Q: Which surface of the target does the binder cover?

A: A methionine-rich patch of helices, strands and loops on a YCII-related domain-containing protein from the Patescibacteria group. All structures and effects discussed here are a model's predictions, plausible but untested by experiment.

Q: The target sequence is: MKFLVTYQMPHTGMDSWMQLPEEERKSQEAKMQSEWNAWMEQHKSAIVETAGVGKPKRITAAGVEDSRNDIMMYSFVEADSLEAAAEMFKDHPHFGIPEGWIEVMFVNKEIN

The starting 78-residue minibinder is: SKEEERRRKMKEFLREEVDKRSKKKGEPPEAAAPAAFLALMLIAYDEFMGPGGKLYDSKDELFDDFYDILNEVVFNDN

Folding the sequences together gives this model.
């Protein structure tokens, strides 16, 4: 079964990160990078793809406008159930971001 | 205008920093993206609101421009 995973960070979560001394921020950047790389390698057989996403456009009947959400990245993953997919992310390094969260949701078969 | 000038400076800054970071790792770009995004955000804050300069009056204004301009530099091809 295939699942969509969204990695989210609230705009306000950056405040505590910004209060760190420069050397500690550099250390946290390196740590975050290392932990993401290790987690991705550990689960690479289940990960279909992972990518960052940019600022969204919002489209309604009224037209197109610039928009904003909290999504930083997404993954598509394979697992035997929603519970198994969610369990896979329990210790994910994204939780090093204050107030960060992950959502996992089932991807239905394509719609024609 | 003053907003046009600061956005131009942010764009030039982010283009340079993105180029530097794309060569730091032999890893897949997907694995590097979250750390790079956070690092770029912090460096932009230090450059444009930190001791080095004050082109933005608030963090919200800086972060709005950061998201717009990063979208132009990294995610939207021309």
């Amino acid at each position: 079964m295939k699942f969509l995973v969204t990695y989210q960070m609230p705009h306000t979560g950056m405040d505590s990160w910004m209060q760190l001394p420069e050397e500690e921020r550099k250390s946290q950047e390196a740590k975050m990078q290392s932990e993401w790389n290790a987690w991705m390698e550990q689960h690479k057989s289940a990960i279909v793809e992972t990518a960052g996403v940019g600022k969204p456009k919002r489209i309604t009947a009224a037209g197109v406008e610039d928009s904003r959400n909290d999504i930083m990245m997404y993954s598509f993953v394979e697992a035997d159930s929603l519970e198994a997919a969610a369990e896979m992310f329990k210790d994910h390094p994204h939780f090093g971001i204050p107030e960060g969260w992950i959502e996992v949701m089932f991807v239905n078969k394509e719609i024609n | 205008s003053k907003e046009e000038e600061r956005r131009r400076k942010m764009k030039e800054f982010l283009r340079e920093e993105v180029d530097k970071r794309s060569k730091k790792k032999g890893e897949p770009p997907e694995a590097a993206a979250p750390a790079a995004f956070l690092a770029l955000m912090l460096i932009a804050y230090d450059e444009f609101m930190g001791p080095g300069g004050k082109l933005y009056d608030s963090k919200d204004e800086l972060f709005d421009d950061f998201y717009d301009i990063l979208n132009e530099v990294v995610f939207n091809d021309n």

What does M41Y, in the binder's second helix, do?

A: It is predicted to be neutral. Neither the start nor this variant has a reliable placement on the target, so there are no contacts to compare.

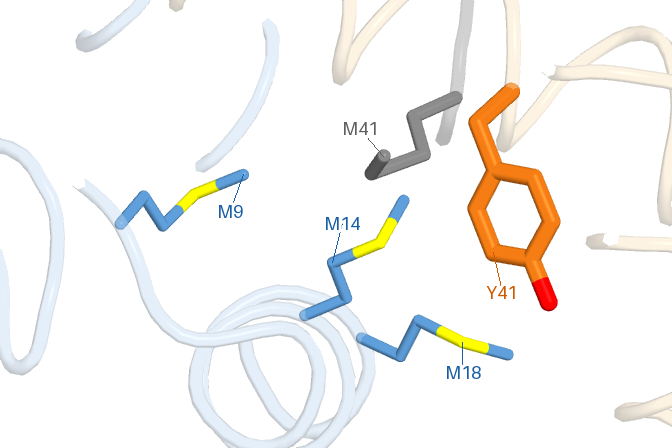
M41Y near target Met9, Met14 and Met18, with the old side chain gray, the new one orange and target residues blue. Each close-up shows one of several predicted models, with close polar atoms joined by dashes; a bond that most other predictions lack is treated as absent in the text.

Q: And A39N/D68E, in the second and third helices?

A: The score is essentially unchanged. Adding an amide and lengthening an acid leaves the binding mode uncertain.

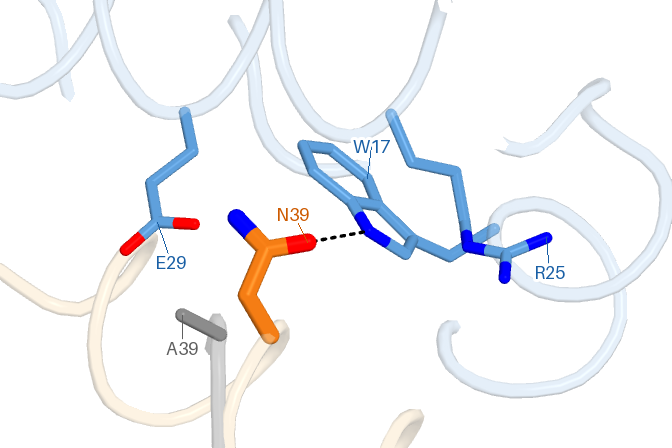
A39N with target Trp17, Arg25 and Glu29.

Q: What about A31T/N71Y, in the same helices?

A: There is no predicted gain or loss. Both side chains grow, but the model still cannot place the binder with confidence.

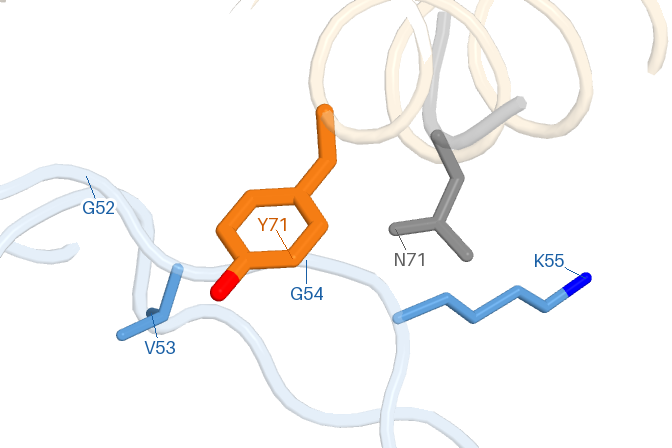
N71Y with target Gly52, Val53, Gly54 and Lys55.

Q: How does E30D/A32M/F63L fare?

A: It comes out about level with the start. Two mutations early in the second helix and one in the third leave the docking unresolved.

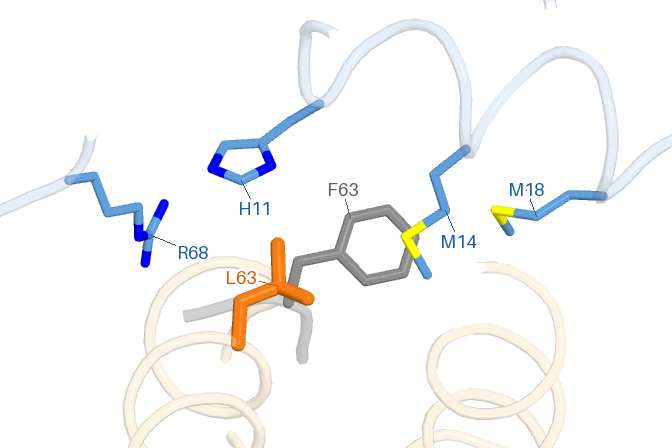
F63L with target His11, Met14, Met18 and Arg68.

Q: What does L42F do in the second helix?

A: It too is predicted to be neutral. An aromatic ring here yields no dependable pose, so the start remains the parent.

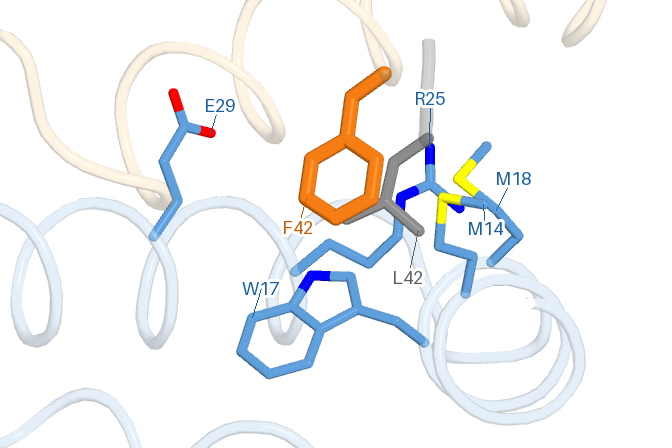
L42F with target Met14, Trp17, Met18, Arg25 and Glu29.

Q: And A31L/A33Y/L42P, all in that helix?

A: This variant is expected to be a stronger binder and becomes the parent. A defined pose appears: Leu31 rests against target Gln33, Tyr33 against target Met72 and Met73, and Pro42 against target Met18 and Arg25. Aromatic rings generally pair well with methionine, though this variant alone cannot apportion the credit.

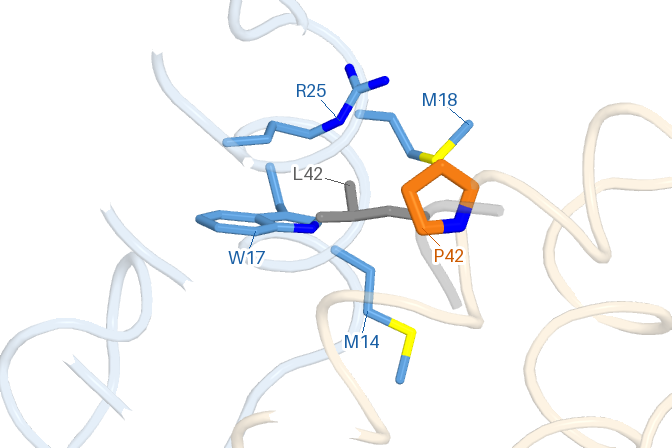
L42P with target Met14, Trp17, Met18 and Arg25.

Q: What follows from L31A/Y67H?

A: The modelled interaction gets much stronger, and both mutations carry forward. Restoring Ala31 gives up the contact with target Gln33. In the third helix, Tyr67 touches target His11 and hydrogen-bonds to the backbone of target Met9, whereas His67 bonds to the backbone of target Val53 and lies against target Lys55 and Met72.

Elsewhere, binder Arg21 gains a salt bridge to target Glu29, and binder Glu27 and Asp60 gain hydrogen bonds to target Gln33 and His11, respectively. Smaller side chains may let the binder seat better, but either mutation could be responsible.

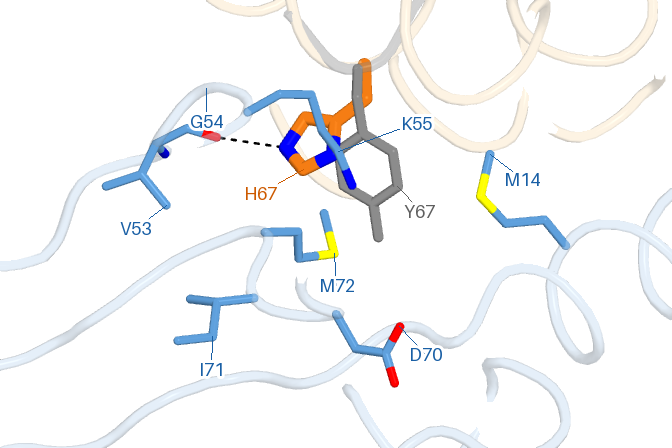
Y67H with target Met14, Val53, Gly54, Lys55 and Met72.

Q: What about A35E/Y45N/D68M?

A: It is a large predicted loss, so the parent stays. Ala35 fits against target Met32 and Gln33, while Glu35 brings a negative charge beside target Glu29, whose salt bridge with binder Arg21 disappears. Asn45 retains the tyrosine's contact with target Met18. Met68 still touches target Lys55 but lacks the aspartate's hydrogen bond to its backbone. Repulsion and lost polar bonds may both contribute.

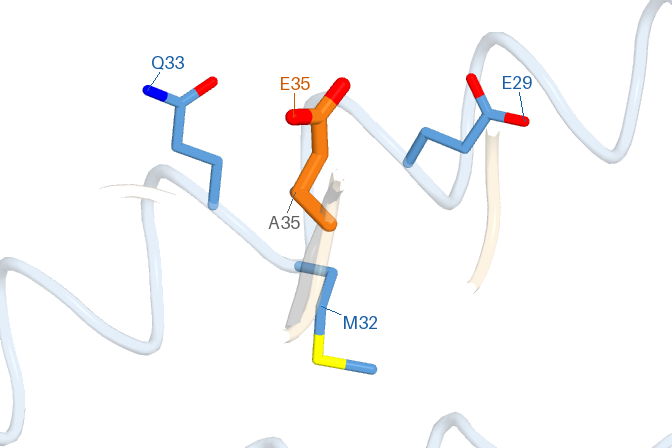
A35E with target Glu29, Met32 and Gln33.

Q: And E27G, in the loop before the second helix?

A: It is predicted to be beneficial and joins the parent. The glutamate's hydrogen bond to target Gln33 goes, and Gly27 only grazes that residue, but the backbone of binder Gly26 takes over the bond. Binder Ala31 also reaches target Trp36. Glycine's flexibility probably lets the loop settle closer.

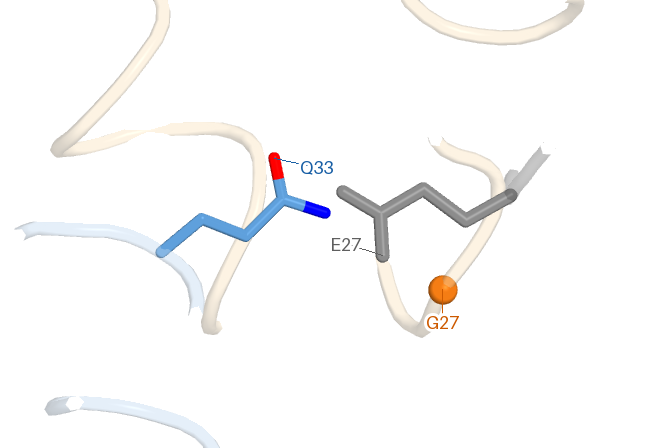
E27G with target Gln33, the old binder overlaid on the new pose.

Q: What happens with P42L?

A: The modelled interaction gets weaker, so proline stays. Pro42 now lies against target Trp17 and Arg25, whereas leucine meets target Met18 instead. Binder Asp60 and Phe63 also lose packing against target His11 and Asp15, respectively. Proline's compact ring, or its effect on helix shape, may help position the wider interface.

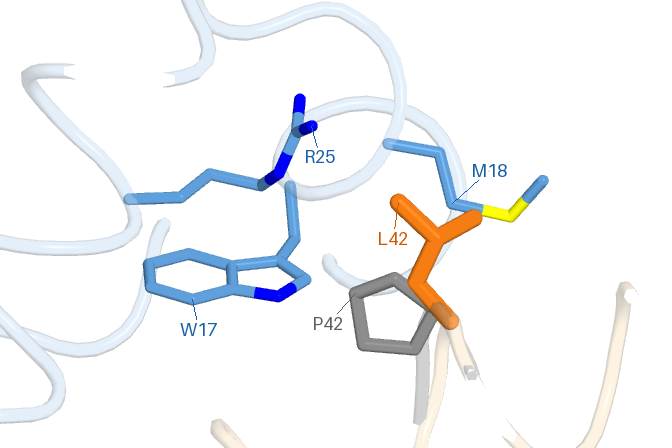
P42L with target Trp17, Met18 and Arg25.

Q: How about F75W, late in the third helix?

A: It is predicted to be neutral and is not retained. Phe75 covers target Ala51 and Gly52, and tryptophan extends to target Thr50, while binder Phe63 loses target Asp15. This strand seems to accept either ring, with no net reward for extra size.

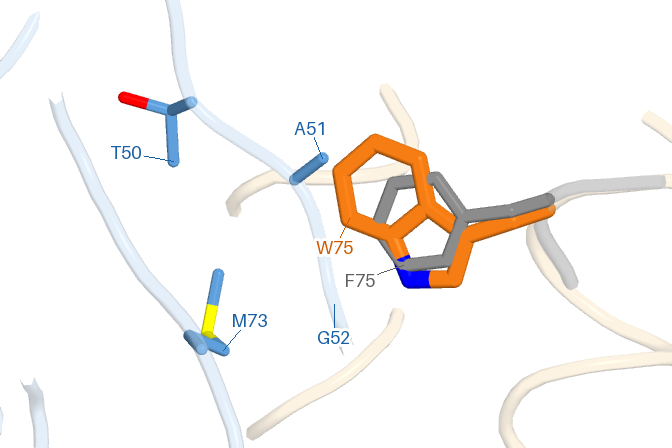
F75W with target Thr50, Ala51, Gly52 and Met73.

Q: And Y33M/M41Y/D64A?

A: That variant is inferior by the score and is set aside. Tyr33 spans target Gly52, Met72 and Met73, but methionine keeps only the last. Tyr41 touches target Met14 and Met18, just as Met41 does. Ala64 stays against target Lys55 but cannot make the aspartate's salt bridge to target Arg68. Losing either the ring or the charge pair could explain the result.

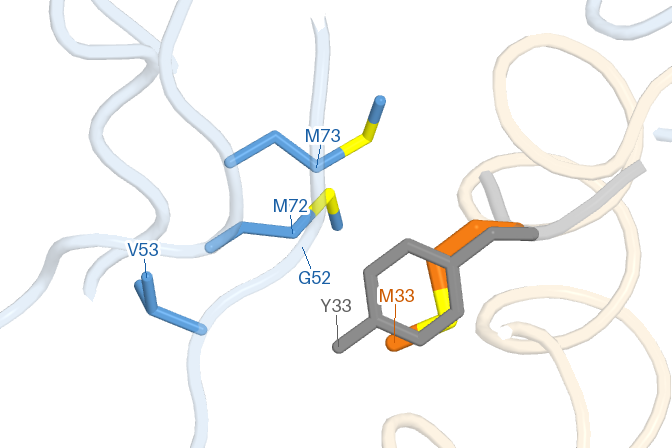
Y33M with target Gly52, Val53, Met72 and Met73.

Q: What does Y45V do in the second helix?

A: Predicted binding holds steady, and the parent keeps tyrosine. Both side chains touch target Met18, so a smaller hydrophobic group appears sufficient, even though binder Pro42 and Asp60 lose some packing.

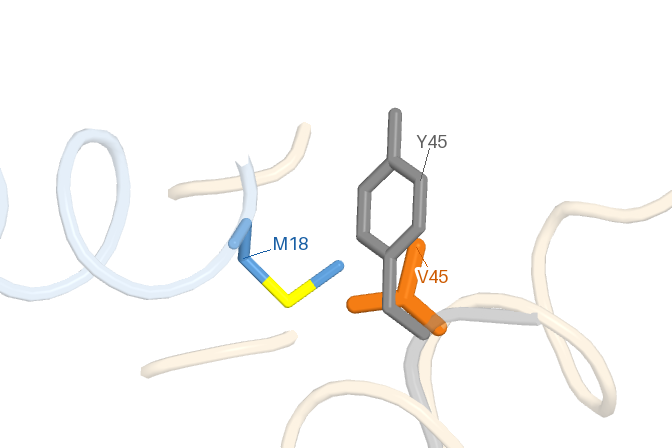
Y45V with target Met18.

Q: What about L38V/F63S/D64R?

A: It is expected to be a much weaker binder and is dropped. Val38 preserves the leucine's backbone hydrogen bond to target Trp17 and its contact with target Ile97, but no longer reaches target Met32. Phe63 spreads across target His11, Met14, Asp15 and Met18, whereas serine merely brushes the histidine. Arg64 reverses a charge and forfeits the salt bridge to target Arg68, which pairs with binder Asp60 instead. Reduced hydrophobic burial is a plausible cause, but no mutation is isolated.

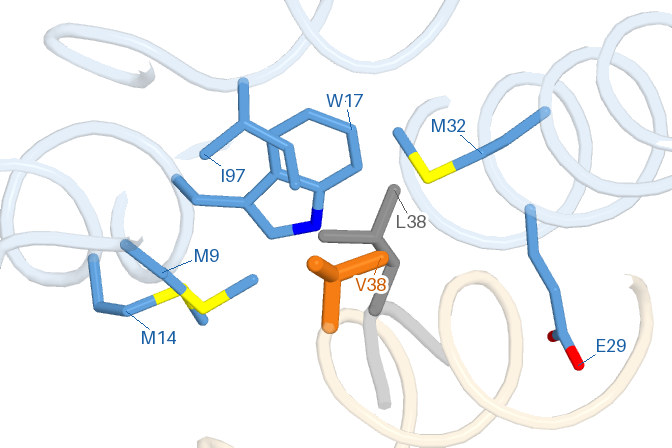
L38V with target Met9, Met14, Trp17, Glu29, Met32 and Ile97.

Q: And E30L, early in the second helix?

A: It is predicted to be deleterious, so glutamate remains. Glu30 lies along target Met40 and Thr50. Leucine trades target Met40 for Met73, and binder His67 loses target Gly54. These contacts do not clearly explain the loss, although acids often stabilize the beginning of a helix.

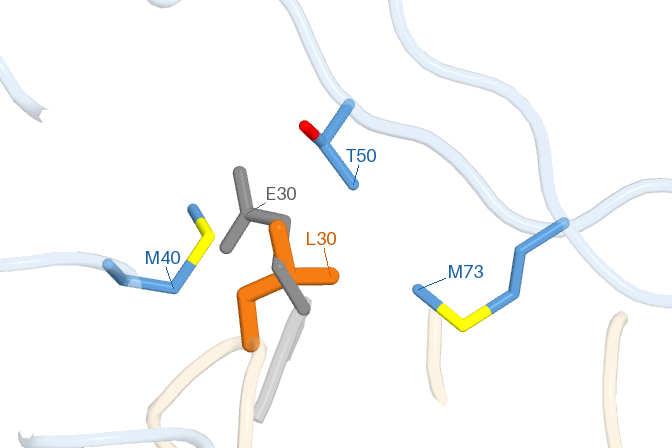
E30L with target Met40, Thr50 and Met73.

Q: How does E30R/F63R/N71T fare?

A: The modelled interaction gets far weaker, leaving the parent unchanged. Arg30 abandons the glutamate's contacts and scarcely reaches target Met73. Arg63 hydrogen-bonds to target His11, but loses the phenylalanine's methionine contacts and puts positive charge near target Arg68. Thr71 still touches target Val53 and Gly54, without the asparagine's hydrogen bond to the valine's backbone. Poorer packing, repulsion and the missing bond could all matter.

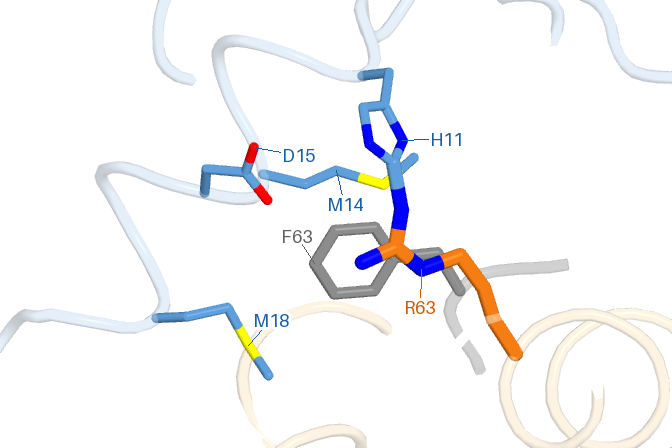
F63R with target His11, Met14, Asp15 and Met18.

Q: And K25S/A32S/Y33L?

A: This is a predicted loss and is not carried forward. Binder positions 25, in the first helix, and 32, in the second, hardly meet the target before or after. Leu33 keeps target Met72 and Met73 but misses Gly52. Binder Gly26 loses its bond to target Gln33, which pairs with the backbone of binder Ala31 instead. Both variants that remove Tyr33 fare worse, suggesting that its ring matters, though neither changes it alone.

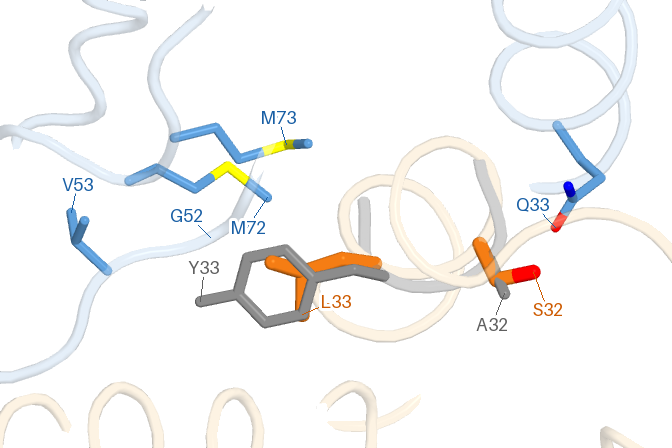
Y33L and A32S with target Gln33, Gly52, Val53, Met72 and Met73.

Q: Which design is best overall?

A: The one carrying E27G/A33Y/L42P/Y67H. It is far superior to the start by the score and has a confidently predicted interface. Its sequence is: SKEEERRRKMKEFLREEVDKRSKKKGGPPEAAYPAAFLALMPIAYDEFMGPGGKLYDSKDELFDDFHDILNEVVFNDN

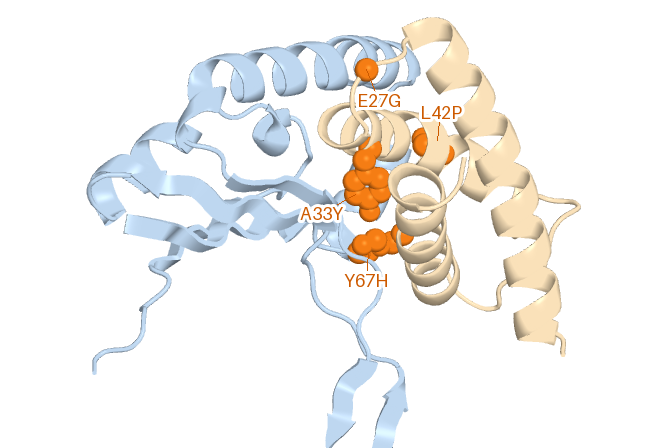
The final complex, with the target pale blue, the binder pale orange and side chains that differ from the start as orange spheres.

Q: What does this target want from a binder?

A: The predictions favor hydrophobic cover for its methionines, supplied by aromatic rings at binder positions 33, 37 and 63, along with Leu38 and Met41. Single mutations support the binder's flexible Gly27, compact Pro42 and acidic Glu30. Small residues at 31 and 35 also seem suitable, on evidence from combined mutations. Position 45 tolerates valine, and 75 tryptophan.

Around that core, the favored design uses His67, Asp68 and Asn71 to hydrogen-bond to the target backbone at Val53 and Lys55. Binder Arg21, Lys59 and Asp64 complement target Glu29, Asp15 and Arg68, respectively. The predictions disfavor leucine at binder positions 30 and 42, along with variants that strip the rings from 33 or 63, put an acid beside target Glu29, or bring a positive charge near target Arg68.